The binder covers a patch made of a strand, a neighbouring helix and nearby loops on its target, a flavin reductase-like domain-containing protein from Pseudomonadota. All structures and effects described here come from computer modelling rather than measurement.

Target sequence: MFYETEKNDHGLPYNPYKSIVVPRPIGWISTLDQNGRVNLAPYSQFNNLGYDPPYVMFSASHKSAAGELKDSVANIIATGEFVCNMATYDLREAVARSSEIVDPEIDELSAVELTAEASRLVAPPRVAESPVHLECRFHTSLMLPGYNAANTTHVVVGQVLGVHIREDAFTPDGKIDIARLQPLARMGYQDYTSVSSVFEIVPEGPMAEALKAGLGGEAKGRR

Starting sequence of the 64-residue minibinder: GEDVEIKRWVAILWRDEDGKLRMLIIVWYEKDGELREAVYDVKDIDVPDIVETVEAALRRVRRR

Structure prediction before any mutation:
């Protein structure tokens, strides 16, 4: 089948676009409001943008006649700082519950029975139970129009300043053990998946040597 | 005016060297069959005013 997005005349009972840009990484983002209260919310429009320096992005869809920003977006623009916490299968219930809390006066870590752990470079805390944390500084945001004038998409870009990795997150050969961590991903509608297995494709074409060299990355003190 | 059609827009936000929130808004619109652009560079914005700042710029374009 084919449909134009502006017409949205696909004739289906569910919006097919909700489940075709998948699997989506989840940015599980902690921020502070201007009163020091912790906000924790998941964003399934999240991805890595680069490596030198590392940048991440997430976006929030705003549907508001009042023109209100999502709390995480407002907090990040106001304070300049946020933390991305890895969402995992083990944390799936807490991730889902954190998406349902909208009261700005609630400390969301306590409300979902998670432990706050201090960050080193930024003020928002980390979710202690999460195996990976990215301490981020606000870089830039973009606002994009919707077909409906009441709707916007707000893209937030952060520079990753610091990285926390739990010691048991590594394979014996020093790679991140994805199958052990079971990262959680959004599949659209109410569906999720977690990554429980990976496979390798070893390059053999004309770029094989360059691609193998990139696996090592840059090391401190390299000359 | 009645003949203005906004075709697309973007707003870019960042904090300048003084730590003040700044917004660049670019609006592409059609008037009299011609594609035109308006650029608004808004300085020293408060976070609660972000959405209204964009809406005001779009209203100014519609009045052209």
């Amino acid at each position: 089948m084919f449909y134009e997005t502006e017409k949205n005349d696909h004739g289906l009972p569910y919006n097919p676009y909700k489940s075709i840009v998948v699997p989506r990484p989840i940015g599980w983002i902690s921020t502070l409001d201007q009163n020091g209260r912790v906000n924790l919310a998941p964003y399934s429009q999240f991805n890595n943008l680069g490596y030198d320096p590392p940048y991440v992005m997430f976006s929030a869809s705003h549907k508001s006649a009042a023109g209100e920003l999502k709390d995480s977006v407002a907090n990040i623009i106001a304070t300049g700082e946020f933390v991305c916490n890895m969402a995992t299968y083990d944390l799936r219930e807490a991730v889902a519950r954190s998406s349902e809390i909208v009261d700005p006066e609630i400390d969301e870590l306590s409300a979902v029975e998670l432990t706050a752990e201090a960050s080193r470079l930024v003020a928002p805390p980390r979710v202690a139970e999460s195996p990976v944390h990215l301490e981020c500084r606000f870089h830039t945001s973009l606002m994009l129009p919707g077909y409906n004038a009441a709707n916007t998409t707000h893209v937030v870009v952060g520079q990753v300043l610091g990285v926390h990795i739990r010691e048991d997150a590594f394979t014996p050969d020093g790679k991140i053990d994805i199958a052990r961590l079971q990262p959680l991903a959004r599949m659209g509608y109410q569906d999720y998946t977690s990554v429980s297995s990976v496979f390798e494709i070893v390059p053999e074409g004309p770029m094989a040597e360059a691609l193998k060299a990139g696996l090592g990355g840059e090391a401190k003190g390299r000359r | 005016g009645e003949d203005v059609e906004i075709k697309r827009w973007v707003a870019i936000l960042w904090r300048d060297e003084d730590g003040k929130l700044r917004m660049l808004i670019i609006v592409w619109y059609e008037k009299d069959g011609e594609l035109r652009e308006a650029v608004y560079d808004v300085k020293d914005i408060d976070v609660p005013d972000i959405v209204e700042t964009v809406e005001a710029a779009l209203r100014r374009v519609r009045r052209r």

Each variant mutates the parent sequence, the best binder so far. The starting design has no reliably modelled position on the target, so it has no contacts to assign.

## Variant 1

What does Ala11→Asp/Leu13→Phe/Val47→Leu do, adding charge and bulk to the binder's first strand and enlarging a helix residue?

Prediction: It ranks worse. Its placement remains uncertain, so contacts offer no explanation.

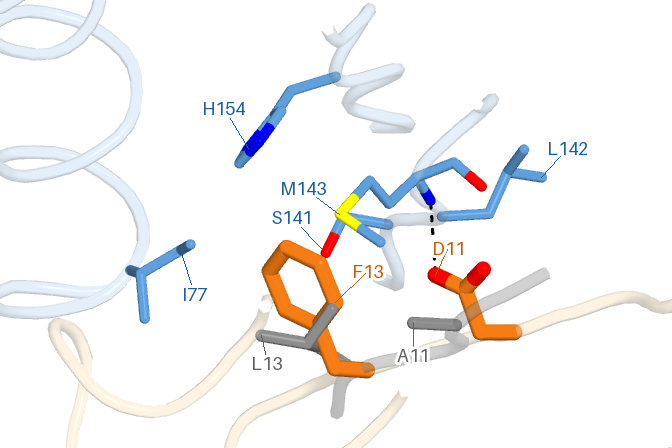
Ala11→Asp and Leu13→Phe near target Ile77, Ser141 and Met143, with old side chains gray, new ones orange and target residues blue. Here and below, any dashes link polar atoms that lie close in one sampled model; the text follows the consensus of the predictions, so the two can differ.

## Variant 2

What follows from Trp9→Val/Trp14→Val, which shrinks two aromatic residues on the first strand?

Prediction: Computed binding goes down. Losing nonpolar surface could matter, but there is no dependable structure to check.

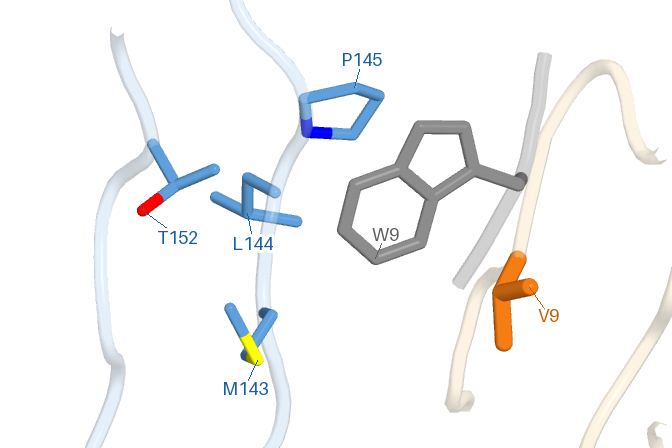
Trp9→Val beside target Met143, Leu144, Pro145 and Thr152.

## Variant 3

How does Trp9→Lys/Ile12→His/Ile50→Trp fare, with a more polar first strand and a bulkier helix?

Prediction: The combination is predicted to weaken binding. The binder still finds no definite position, leaving the cause open.

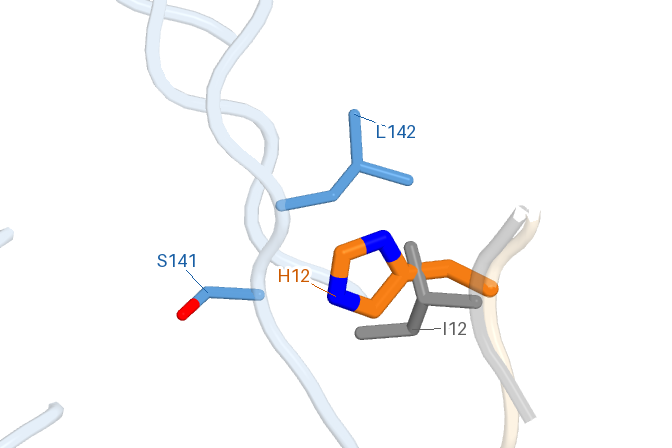
Ile12→His near target Ser141 and Leu142, with the old binder overlaid on the new pose.

## Variant 4

Does Leu21→Met, a more flexible nonpolar side chain on the second strand, make a difference?

Prediction: The ranking is essentially unchanged, and docking remains uncertain. The starting design stays the parent.

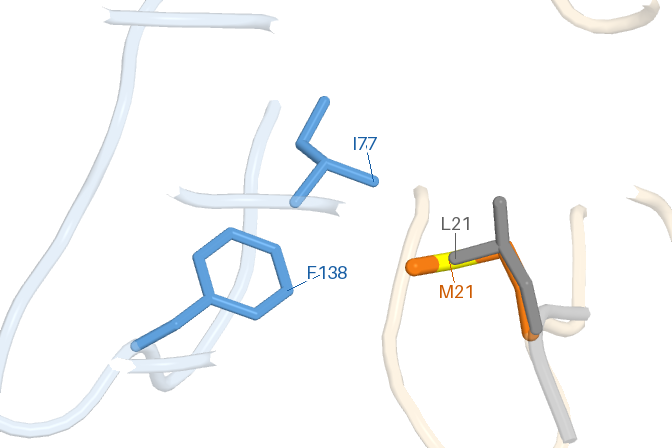
Leu21→Met near target Ile77 and Phe138.

## Variant 5

What happens when Trp9→Ser/Ile12→Asn makes two nonpolar first-strand residues small and polar?

Prediction: This is predicted to impair binding, again without a trustworthy pose. Every variant replacing Trp9 has lost ground, though each also carries other mutations.

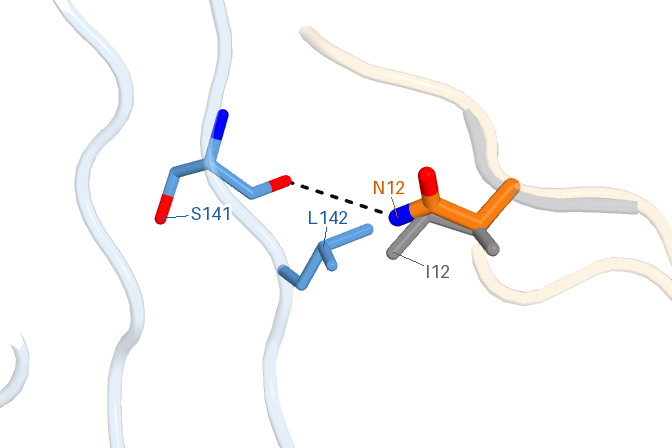
Ile12→Asn near target Ser141 and Leu142, with the old binder superposed on the new pose.

## Variant 6

What is the effect of Leu13→Asn/Val51→Met, which puts an amide on the first strand and a longer side chain on the helix?

Prediction: Computed binding goes up sharply, and this becomes the parent. The binder now has a defined position. Its Asn13 hydrogen-bonds to target Ser141 through both backbone and side chain, while its Met51 rests against target Gly67, Leu69 and Thr152. The amide may align the two strands as methionine reaches the loops, but their contributions cannot be separated.

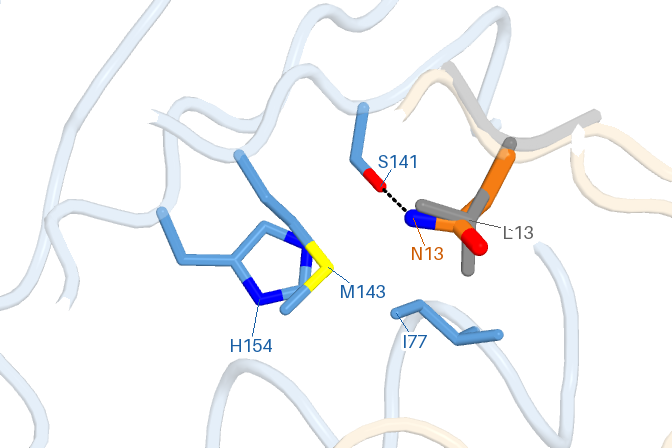
Leu13→Asn among target Ile77, Ser141, Met143 and His154.

## Variant 7

Binder Leu21 lies against Ile77 on the target helix. What does Leu21→Val do?

Prediction: It is predicted to strengthen binding and is carried forward. Val21 still meets Ile77, and binder Arg15 gains a hydrogen bond to the backbone of target Ala78, along with packing on Thr79 and Gly80. Binder Asn13 loses its side-chain bond to Ser141, and binder Ile50 leaves Leu69 and Met143. The shorter residue may let the binder settle closer to the helix end.

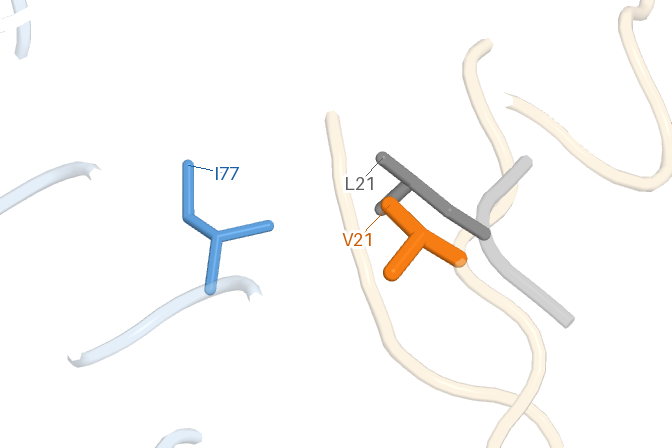
Leu21→Val beside target Ile77.

## Variant 8

Binder Val10 contacts target Leu142. Binder Arg15 hydrogen-bonds to the backbone of target Ile77 and Ala78 and lies along Thr79, Gly80 and Phe138. How does Val10→Ala/Arg15→Ser compare?

Prediction: It ranks worse. Ala10 only grazes Leu142, Met143 and Leu144, and Ser15 just brushes Ile77 and Phe138, without the hydrogen bonds. Although binder Met51 picks up target Thr152, the shortened side chains probably leave too much contact unmade.

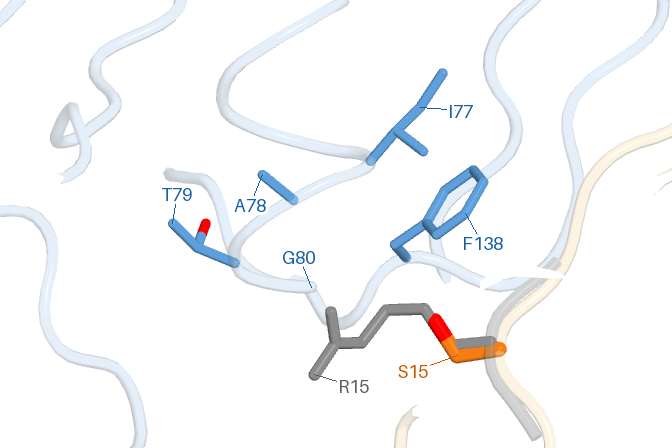
Arg15→Ser near target Ile77, Ala78, Thr79, Gly80 and Phe138.

## Variant 9

Arg8, Met23 and Tyr40, on the binder's first, second and third strands, make no consistent target contact. What comes of Arg8→Ser/Met23→Gln/Tyr40→Phe?

Prediction: The set is predicted to stabilize the complex and becomes the parent. Ser8 skims target Pro145, Gln23 skims target Met143, and Phe40 makes no lasting contact. Elsewhere, binder Asn13 regains its side-chain bond to Ser141, Trp14 meets target Thr140, and Ile50 returns to Met143 as Met51 leaves it. The benefit may be an indirect adjustment of fit, attributable to no single mutation.

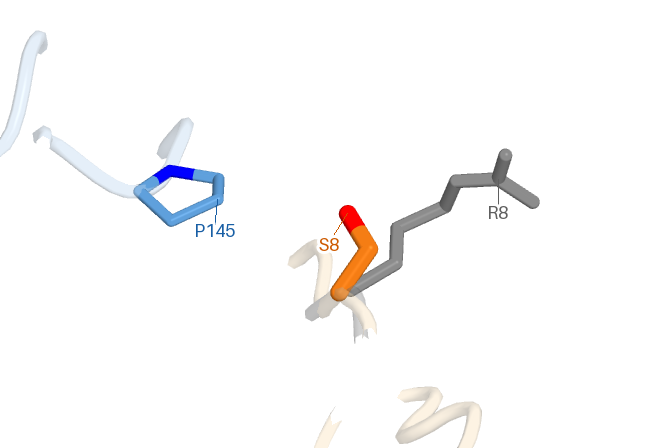
Arg8→Ser near target Pro145.

## Variant 10

Binder Ser8 lightly touches target Pro145, Val10 contacts Leu142, and Val47 on the binder's helix nestles against target Ala74, Ile77 and Ala78. What does Ser8→Leu/Val10→Leu/Val47→Arg do?

Prediction: Computed binding falls steeply. Both leucines keep their predecessors' contacts, but Arg47 has no stable partner. Binder Trp14 loses Thr140, and Met51 trades target His62 for Met143. A long, charged side chain at a nonpolar patch is the likeliest cause, though it is not tested alone.

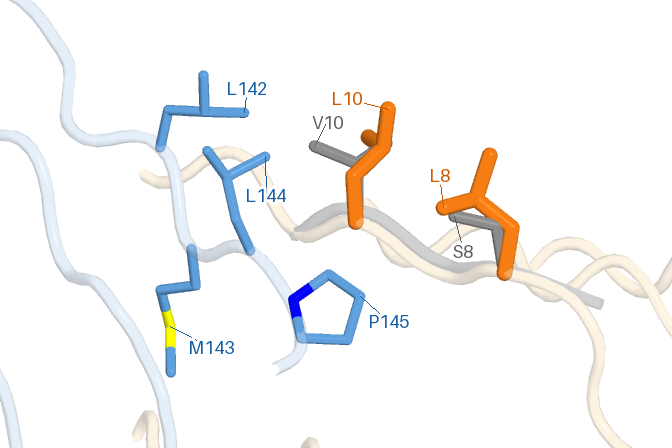
Ser8→Leu and Val10→Leu along target Leu142, Met143, Leu144 and Pro145.

## Variant 11

Binder Ala11 pairs with the backbone of target Met143 and touches its side chain. Helix residue Val54 also contacts Met143, while Ser8 brushes Pro145. How does Ser8→Asn/Ala11→Leu/Val54→Ile fare?

Prediction: It ranks far worse, and the binder no longer has a reliable placement. Two larger side chains may crowd Met143, but no contacts are available to confirm this.

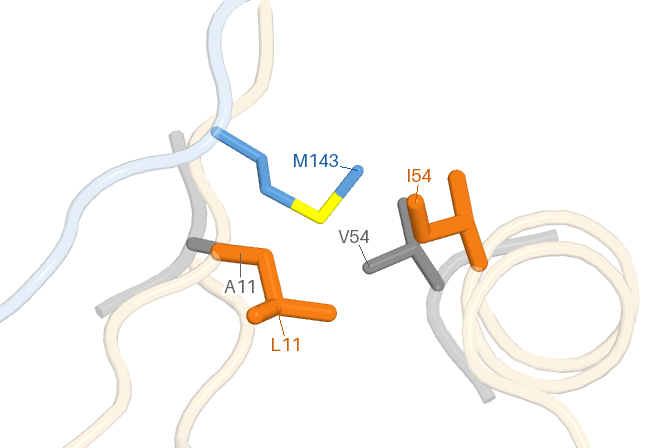
Ala11→Leu and Val54→Ile around target Met143.

## Variant 12

Binder Ala11 and Val54 flank target Met143, and Arg15 holds the end of the target helix. What follows from Ala11→Gly/Arg15→Lys/Val54→Ile?

Prediction: It is predicted to destabilize the complex greatly. Gly11 keeps the backbone bond but loses the packing on Met143, which Ile54 still touches. Lys15 retains the bonds to Ile77 and Ala78 and contact with Phe138, but gives up Thr79 and Gly80. Thinner packing and glycine's flexibility may both contribute. Ile54, shared with the previous variant, could also be responsible.

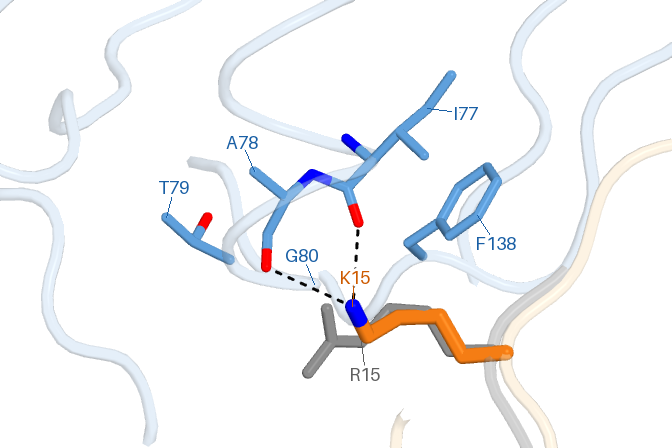
Arg15→Lys near target Ile77, Ala78, Thr79, Gly80 and Phe138.

## Variant 13

Binder Arg15 bonds to the target helix backbone, and Met51 now lies on target His62 and Gly67. What is the result of Arg15→Phe/Met51→Val?

Prediction: The pair is predicted to weaken binding severely. Phe15 contacts Ile77, Gly80 and Phe138, but its ring cannot donate hydrogen bonds to the backbone carbonyls. Val51 reaches only target Leu69. Either loss could account for the drop.

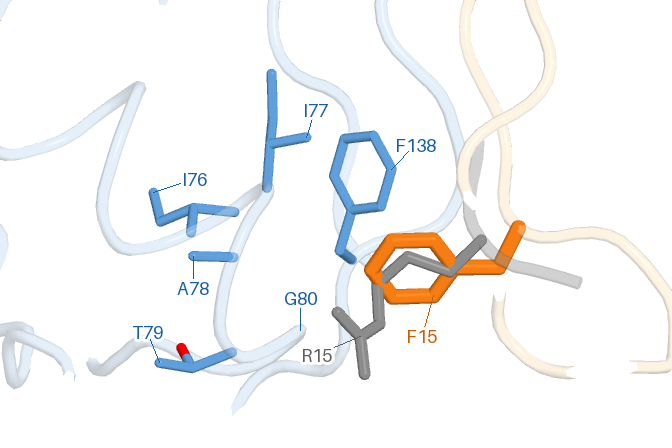
Arg15→Phe beside target Ile76 through Gly80 and Phe138.

## Variant 14

Binder Val21 touches target Ile77, and Met51 touches His62 and Gly67. How does Val21→Glu/Met51→Phe compare?

Prediction: Computed binding goes down by a wide margin, and the docking becomes uncertain. A charge beside nonpolar Ile77 or a rigid ring against the loop might be responsible.

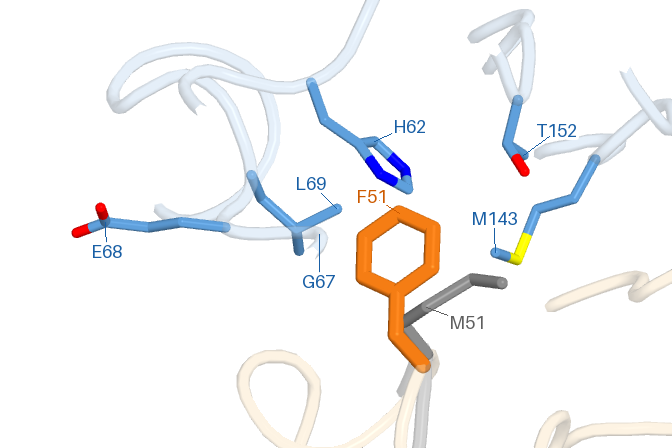
Met51→Phe near target His62, Gly67, Leu69 and Met143, with the variant overlaid on the earlier design's pose.

## Variant 15

Binder Asn13 bonds to target Ser141 through backbone and side chain. What does Asn13→Ser do?

Prediction: It is predicted to impair binding. The backbone pairing survives, but the side-chain bond disappears and binder Ile50 loses target Met143. Serine is probably too short to stand in for the amide.

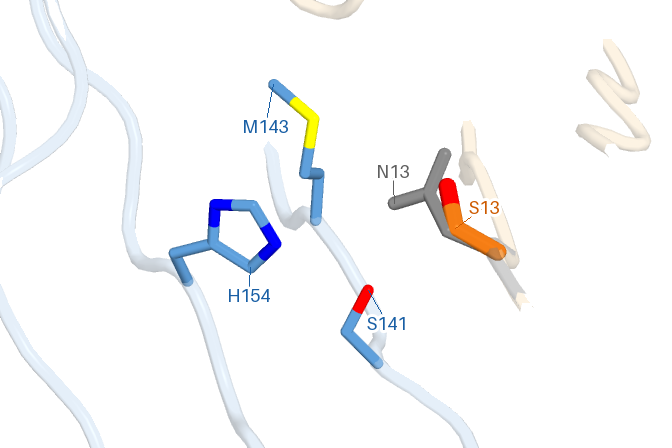
Asn13→Ser near target Ser141, Met143 and His154.

## The resulting design

Variant 9 is the best overall, ranking far better than the start and with a confidently modelled interface. It carries Arg8→Ser/Leu13→Asn/Leu21→Val/Met23→Gln/Tyr40→Phe/Val51→Met.

Final sequence: GEDVEIKSWVAINWRDEDGKVRQLIIVWYEKDGELREAVFDVKDIDVPDIMETVEAALRRVRRR

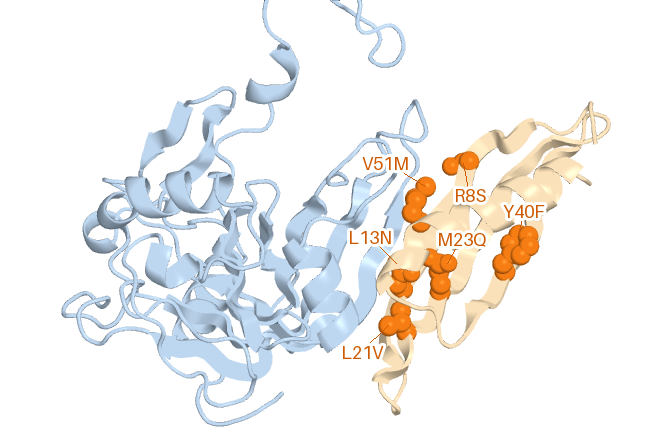
The final complex, with the target pale blue, the binder pale orange and side chains that differ from the start as orange spheres.

## What the target wants

The predictions favor a binder strand paired with the target's, with small Ala11 opposite Met143 and the amide of Asn13 at Ser141. Binder Trp9, Val10, Ile12 and Trp14 add nonpolar contact along target Thr140 to Pro145. At binder position 15, they favor arginine, which both donates hydrogen bonds to the target helix end and packs beside it.

Compact nonpolar residues suit the target helix: binder Val21 on Ile77, and Val47 on Ala74, Ile77 and Ala78. Binder Ile50 and Val54 cover Met143, while flexible Met51 reaches the loop at His62 and Gly67.

The models disfavor serine at binder position 13. Less certainly, since these mutations come in groups, they argue against charge at 21 or 47, added bulk around target Met143, glycine at 11, and replacing Trp9, Arg15 or Met51.